# Antibody Fv design against methionine aminopeptidase

Target, methionine aminopeptidase from Aurantimonas: MTDDEAAAEERNETLIAERGERAIYRFESKKPDGIWLTMYRGQDRIRMPDGRDIEAPAHPTFASEDQAREWLDARED

Starting Fv, with heavy (HC) and light (LC) chains each numbered sequentially: VH: QVQLVQSGAEVKKPGASVKVSCKASGYTFTSYVMHWVRQAPGQGLEWMGYILPKYDYTKYNEKFKGKATMTSDTSASTAYMELSSLRSDDTAVYYCARSSVINFSLDYWGQGTTVTVSS VL: DIVMTQSPSTLSASVGDRVTITCKASQSIYINLAWYQQKPGKAPKLLISDAFILASGVPSRFSGSGSGTEFTLTISSLQPDDFATYFCQQYFRNTVTFGQGTKLEIK

A model of the two together, with the target as the first chain:
């Protein structure tokens, strides 16, 4: 989609680990200067009022695998 | 091109309600999140909540529960925010703003709708 | 709630100066922070996402840094067009909180 082409370019999304309803991924994001940065993203699921589980919006982003693993291991309220 | 066009300015008396619209164009409306942000005169930005039109799912800043109601009409690519029981301290500019589902940075903003509540 | 605190509240500087605006979070938000520029009577404009990723069309004199609880926005050589109010924003836990803003005044 053309409006998605205006967003930061991403590639090489790879599952790193899962724990319960959470997962962490490694990916690369292209900066405007053309340099690719390795970054990490968490993914979570939420229960809809109609009973469906969906991916939670606002996937947290991390600068290092250690940060992503810290998030994966943290207890939720 | 992505564009968010809001309804015009409103002048209201205390106790009334107002419904602000935000018409989206240039992208797939149901693939993104619509946020509402207010700015009282001379003040900073205050997040009110969002709607996820694909699922008709809303999340409100606790401060605005009972004050604001967010809805959308996917066939019209339009988001709405209704404010009830208006008070003078509800006077502000109200913005709609878009984010992806994944990242809640707000990449496109409406022009703002001024709501003035005069006693 | 995650509280975002900006400093300074007002900053006066001359064209050509290097300016730095700081944003502090009440708890770690990792890199889930954005910066916005707002001119009077206009909607905010996204400058930076994920603490350091410049938005499309934003001049390279703008840069962001930080992780965890402390973040900075830097303008390497201030231009007249940069006279505005700047806001930081967190988006770590399915909510949004803005800093109170920094008004950048050009002498």

All structures and outcomes here are computed predictions, and none has been tested experimentally.

## HC CDR3 and the LC loops around target H59 and T61

Step 1 makes HC I102T and HC D107Q, and predicted binding is improved. The smaller HC T102 keeps the backbone hydrogen bond and packing with target H59 but no longer reaches target R41. HC Q107 rests against target A6, where the aspartate had no stable contact, and HC Y55 loses its packing with target R52. Removing a negative charge near the target's acidic N-terminus may help, though the two mutations cannot be separated. Both enter the baseline.

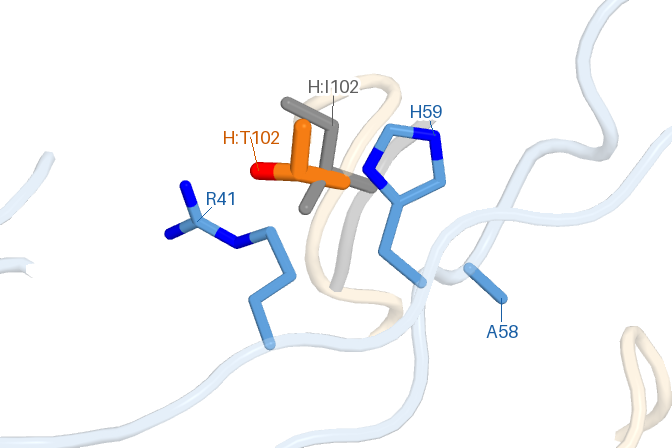
HC I102T near target R41, A58 and H59, with the old side chain in gray, the new one in orange and target residues in blue. The close-ups each come from a single predicted structure, whose polar contacts are dashed; the description keeps to bonds found in a majority of the models.

Step 2 pairs LC I31S with LC I53F and ranks far lower. LC I31 lies across target T61, F62 and A63, whereas serine only grazes that patch. LC F53 adds packing with target S29, K31 and M39, but LC D50 loses target M39 and T61. Packing lost around target T61 probably outweighs what the ring adds, and neither mutation is kept.

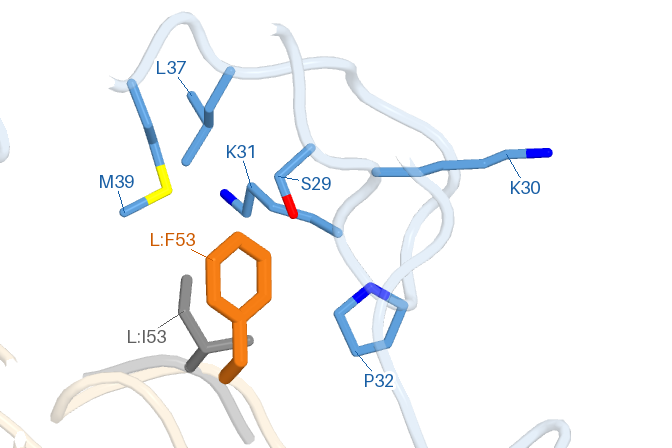
LC I53F beside target S29, K31, L37 and M39.

Step 3 combines HC F104Y, LC N32G and LC F52L, for a large predicted loss. The complex cannot be placed reliably, so only the old contacts offer clues. HC F104 sits against target P57 and A58, LC N32 hydrogen-bonds to the backbone of target T61, and LC F52 only brushes target L37. Glycine has no side chain to make that bond, which is one plausible cause. The baseline stands.

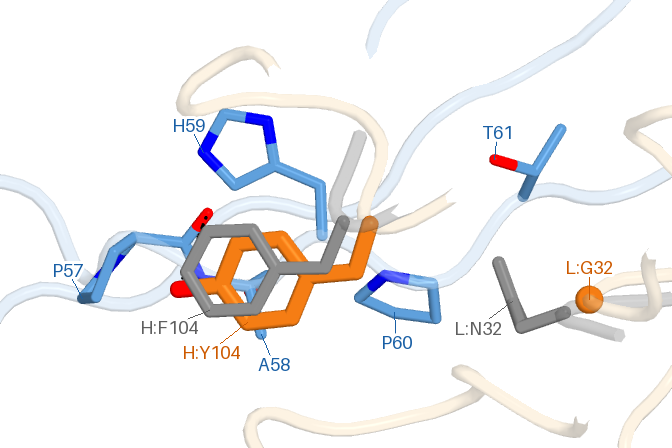
HC F104Y and LC N32G along target P57 to T61.

Step 4 introduces HC F29L, P53Q and N103H, and the design ranks higher. HC positions 29 and 53 have no lasting target contact before or after, while HC H103 just reaches target A58 and T61. Elsewhere, LC L54 gains packing with target P32, and HC Y50 loses it with target P57. These small changes do not clearly explain the gain. All three mutations are carried forward.

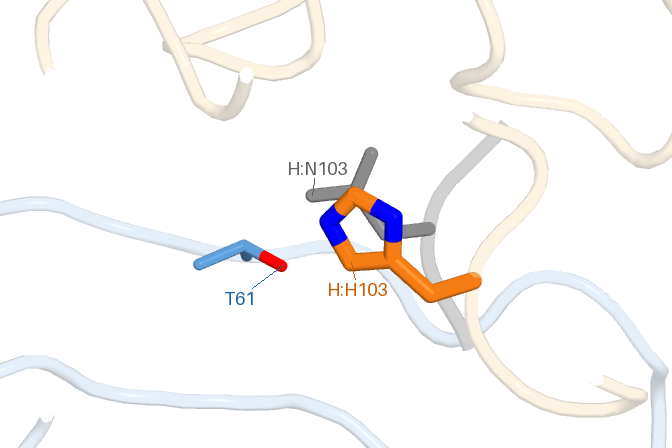
HC N103H next to target T61.

With HC F104L, LC I31L and LC N32R in step 5, predicted binding is sharply reduced. HC L104 keeps target A58 but loses P57, and LC L31 keeps target T61 but loses F62 and A63. LC R32 hydrogen-bonds to the target backbone at H59 instead of T61. The antibody shifts, and LC D50 and HC Q107 lose their packing. The long arginine may be a poor fit here, with both leucines offering less support. The set is dropped.

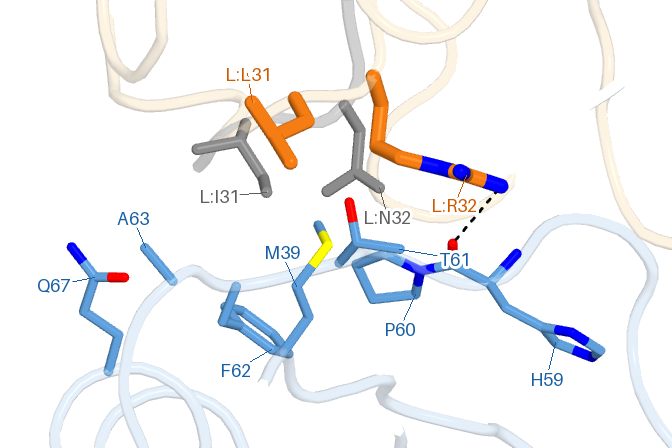
LC I31L and LC N32R facing target H59 to A63.

Step 6 makes HC T102A with the reversions HC H103N and HC Q107D, a combination expected to hurt. HC A102 keeps the hydrogen bond to target H59, which needs only the backbone. HC N103 gives up the histidine's light contacts, and HC D107 still meets target A6. New contacts from HC Y32 to target D4 and HC Y50 to target P57 do not compensate. The restored negative charge may be the cost, and the baseline is retained.

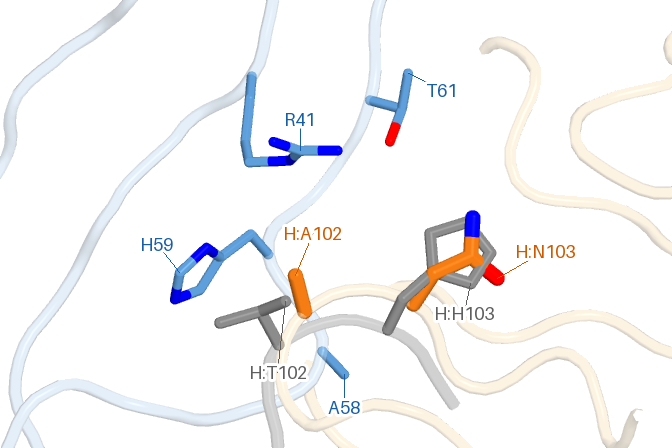
HC T102A and HC H103N with target R41, A58, H59 and T61.

## The CDR2 loops and LC CDR1

Step 7 brings HC D56Q and LC S56Y, leaving predicted binding essentially unchanged. Neither residue at HC 56 engages the target. LC S56 skims target E5 and A6, and tyrosine skims only the latter, while LC L54 loses its packing with target P32. Both mutated sites appear too peripheral to matter much, and neither mutation is adopted.

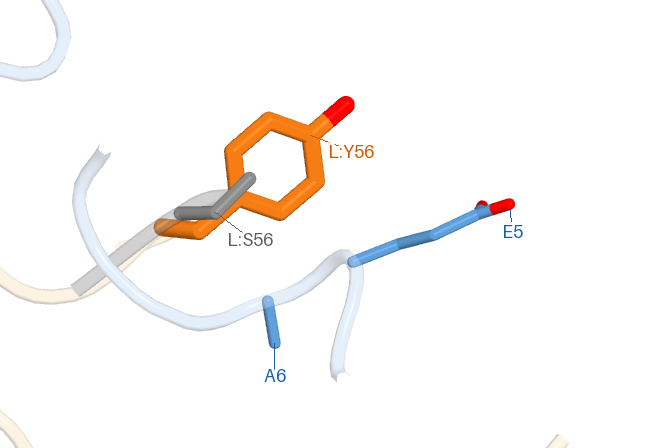
LC S56Y near target E5 and A6.

Step 8, HC Q107D with LC I31L, ranks lower and is discarded. LC L31 still covers target T61, F62 and A63, and even adds a backbone hydrogen bond to target T61. HC D107 loses contact with target A6. Together with steps 1 and 6, this suggests that a neutral residue suits HC 107 better than an acid, although the leucine's different branching may also contribute.

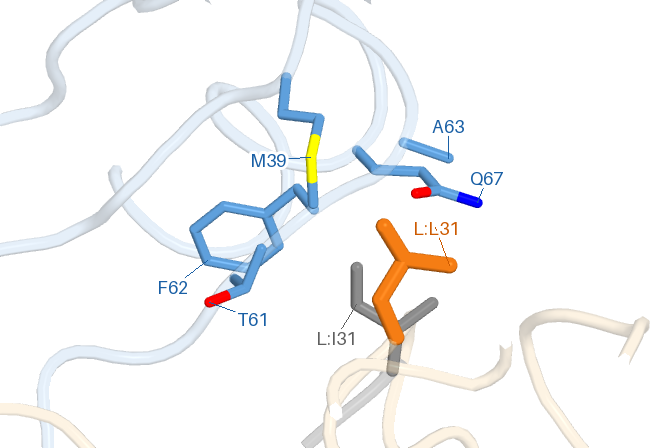
LC I31L against target T61, F62 and A63.

In step 9, HC Y55T, LC Y30F and LC L54Y give a predicted loss. HC Y55 packs against target I54 and makes a backbone hydrogen bond with target R52, and threonine does neither. LC F30 keeps target F62 and Q67 but trades packing with target W71 for E70. LC Y54 hardly reaches target P32, which leucine packed against. Weaker packing at several sites is a likely cause, despite HC Y50 regaining target P57. None of the three is kept.

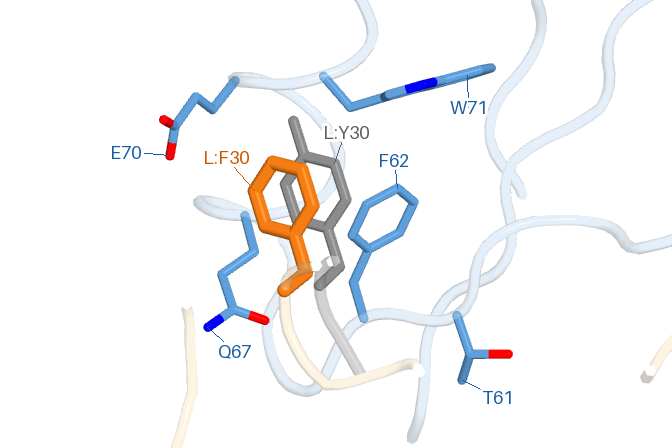
LC Y30F among target F62, Q67, E70 and W71.

Step 10 tries HC Y55L and LC I31F and ranks far below the baseline, which stays in place. No dependable binding mode emerges, so the new contacts are unknown. A phenyl ring may be too bulky for the place LC I31 occupies on target T61 to A63, and removing the HC ring beside target I54 could add to the damage.

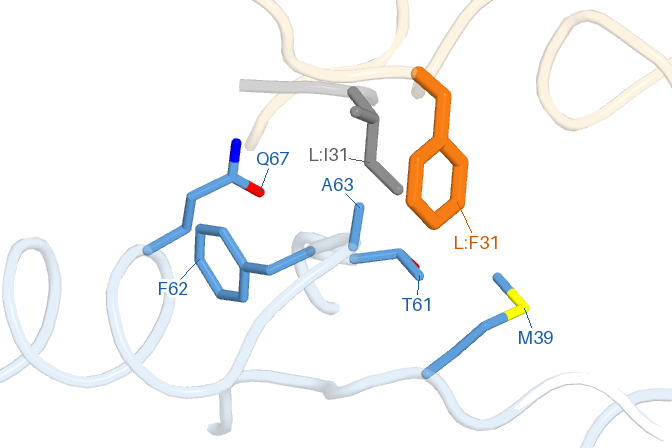
LC I31F by target T61, F62 and A63.

## The HC loops facing target M48 and H59

After HC G26H and HC T102L in step 11, the ranking is about the same. HC 26 loses a faint contact with target M1, and LC L54 slips off target P32. HC L102 holds target H59 as threonine does. Isoleucine, threonine, alanine and leucine all preserve this backbone hydrogen bond, so the side chain seems secondary here. The baseline does not change.

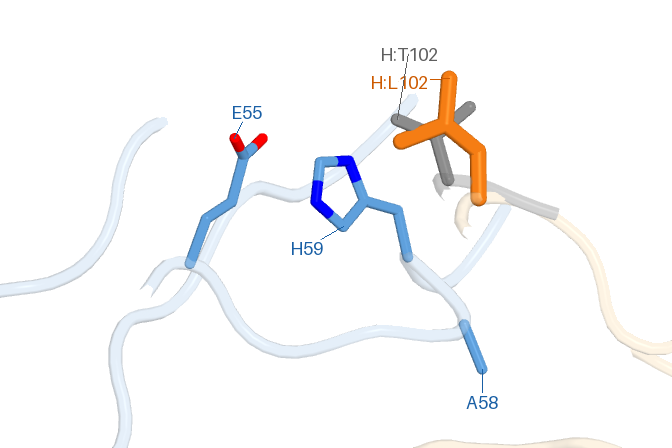
HC T102L alongside target E55, A58 and H59.

Step 12 makes HC Y57V and HC V101G, and the pair is expected to help. HC V57 keeps target M48 but releases P49. HC G101 gives up both packing with target P57 and a backbone hydrogen bond to target A58. Meanwhile HC T102 moves its packing from target H59 to R41, and LC N32 stops packing against target T61. New hydrogen bonds link HC Y108 to the backbone of target A6 and LC D50 to target T61. Glycine may let the loop settle more favorably. Both mutations join the baseline.

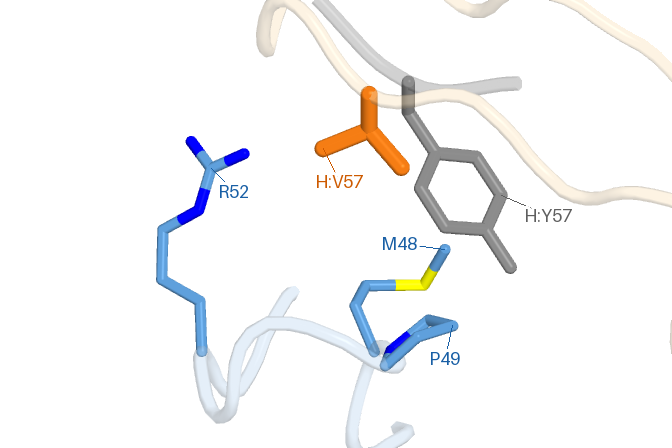
HC Y57V near target M48, P49 and R52.

## The target P57 to A63 segment and its flanks

Step 13 introduces LC N32S and LC L54I, and predicted binding is reduced. Serine loses the asparagine's packing with target P60 and its bond to the target T61 backbone, probably because it is too short. LC I54 makes only glancing contact with target P32. Hydrogen bonds from LC Y30 to target E70 and LC D50 to target T61 also disappear. The pair is set aside.

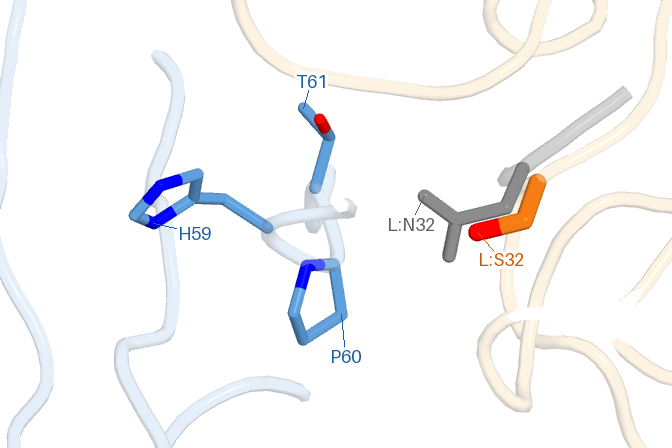
LC N32S beside target H59, P60 and T61.

HC Y50L, HC Y108R and LC I31W make up step 14, a large predicted loss with no trustworthy placement of the antibody. HC Y50 had only a marginal contact with target P57, but HC Y108 hydrogen-bonded to the backbone of target E5 and A6. Those bonds may be lost, and tryptophan may crowd LC 31, as suspected for phenylalanine. The baseline holds.

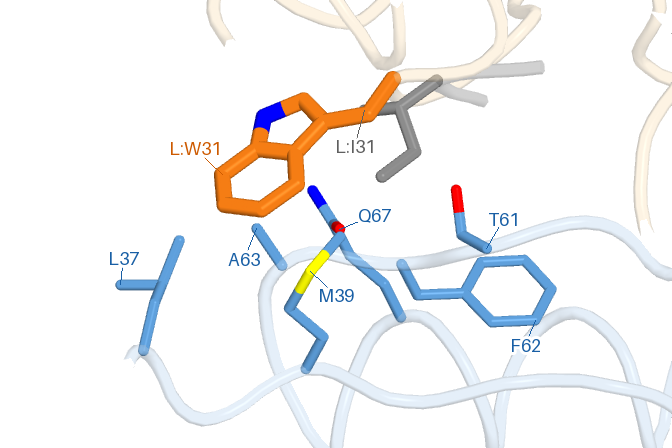
LC I31W with target M39, T61, F62 and A63.

Step 15 combines HC Y55G, D56E and F104Y and ranks lower. HC G55 gains a backbone hydrogen bond with target R52 but loses target I54, while HC 56 remains out of contact. HC Y104 keeps its packing and bonds to the backbone of target A58. However, LC N94 loses its own bond to that backbone and its packing with target P57 and A58. The added hydroxyl may simply displace an existing partner. These mutations are not retained.

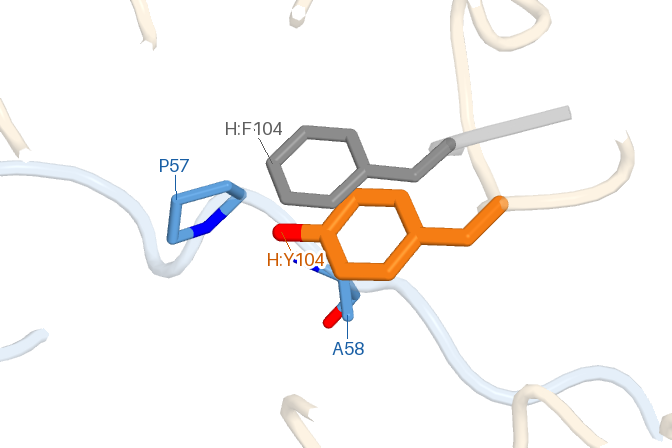
HC F104Y over target P57 and A58.

Step 16 couples the reversion HC V57Y with LC I53K, with no clear predicted gain or loss. HC Y57 regains target P49, and LC K53 keeps target M39 while hydrogen-bonding to target S29. HC Y108 loses its bond to target A6. These changes may offset one another, or both sites may simply be tolerant. The baseline is kept.

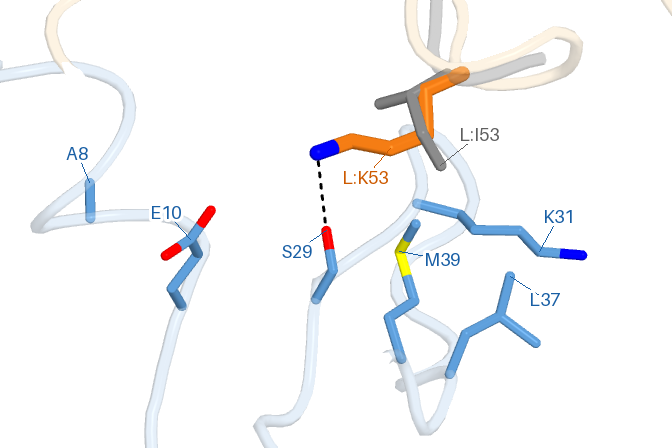
LC I53K near target S29, K31 and M39.

## The interface as a whole

The best design comes from step 12 and ranks far above the start. It carries HC F29L, P53Q, Y57V, V101G, I102T, N103H and D107Q, with the original LC.

Final Fv: VH: QVQLVQSGAEVKKPGASVKVSCKASGYTLTSYVMHWVRQAPGQGLEWMGYILQKYDVTKYNEKFKGKATMTSDTSASTAYMELSSLRSDDTAVYYCARSSGTHFSLQYWGQGTTVTVSS VL: DIVMTQSPSTLSASVGDRVTITCKASQSIYINLAWYQQKPGKAPKLLISDAFILASGVPSRFSGSGSGTEFTLTISSLQPDDFATYFCQQYFRNTVTFGQGTKLEIK

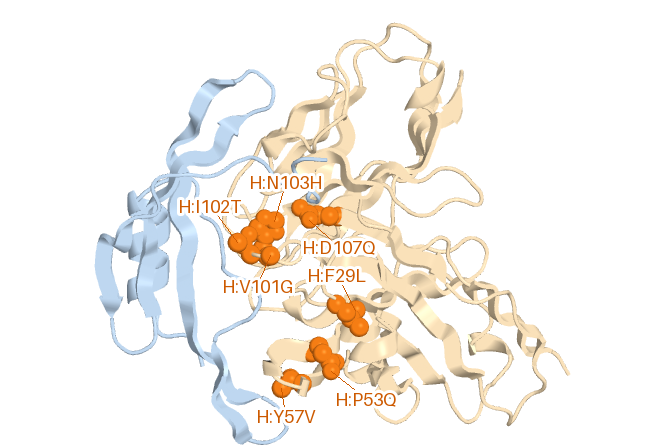
The final complex, with the target in pale blue, the binder in pale orange and side chains that differ from the start as orange spheres.

The predictions favor a binder that follows target P57 to A63 with close packing and hydrogen bonds to its backbone. Because mutations always came in groups, preferences at single positions are inferences. HC 104 appears to want phenylalanine against target P57 and A58, LC 31 isoleucine across target T61 to A63, and LC 32 asparagine for the target T61 backbone. HC 102 bonds to target H59 with various side chains, and LC N94 and LC D50 add hydrogen bonds to target A58 and T61, respectively.

Around this core, the favored design places LC Y30 and LC F92 against target W71, HC Y55 against target I54 and LC L54 against target P32, while LC R93 forms a salt bridge with target E76. Neutral HC Q107 and HC Y108 meet the acidic N-terminus, and HC 101 seems to need no side chain.

The predictions argue against resizing LC 31 or LC 32, replacing HC F104 or LC L54, removing the ring at HC 55, or returning an acid to HC 107. They also disfavor new contacts that come at the expense of those already holding the central segment.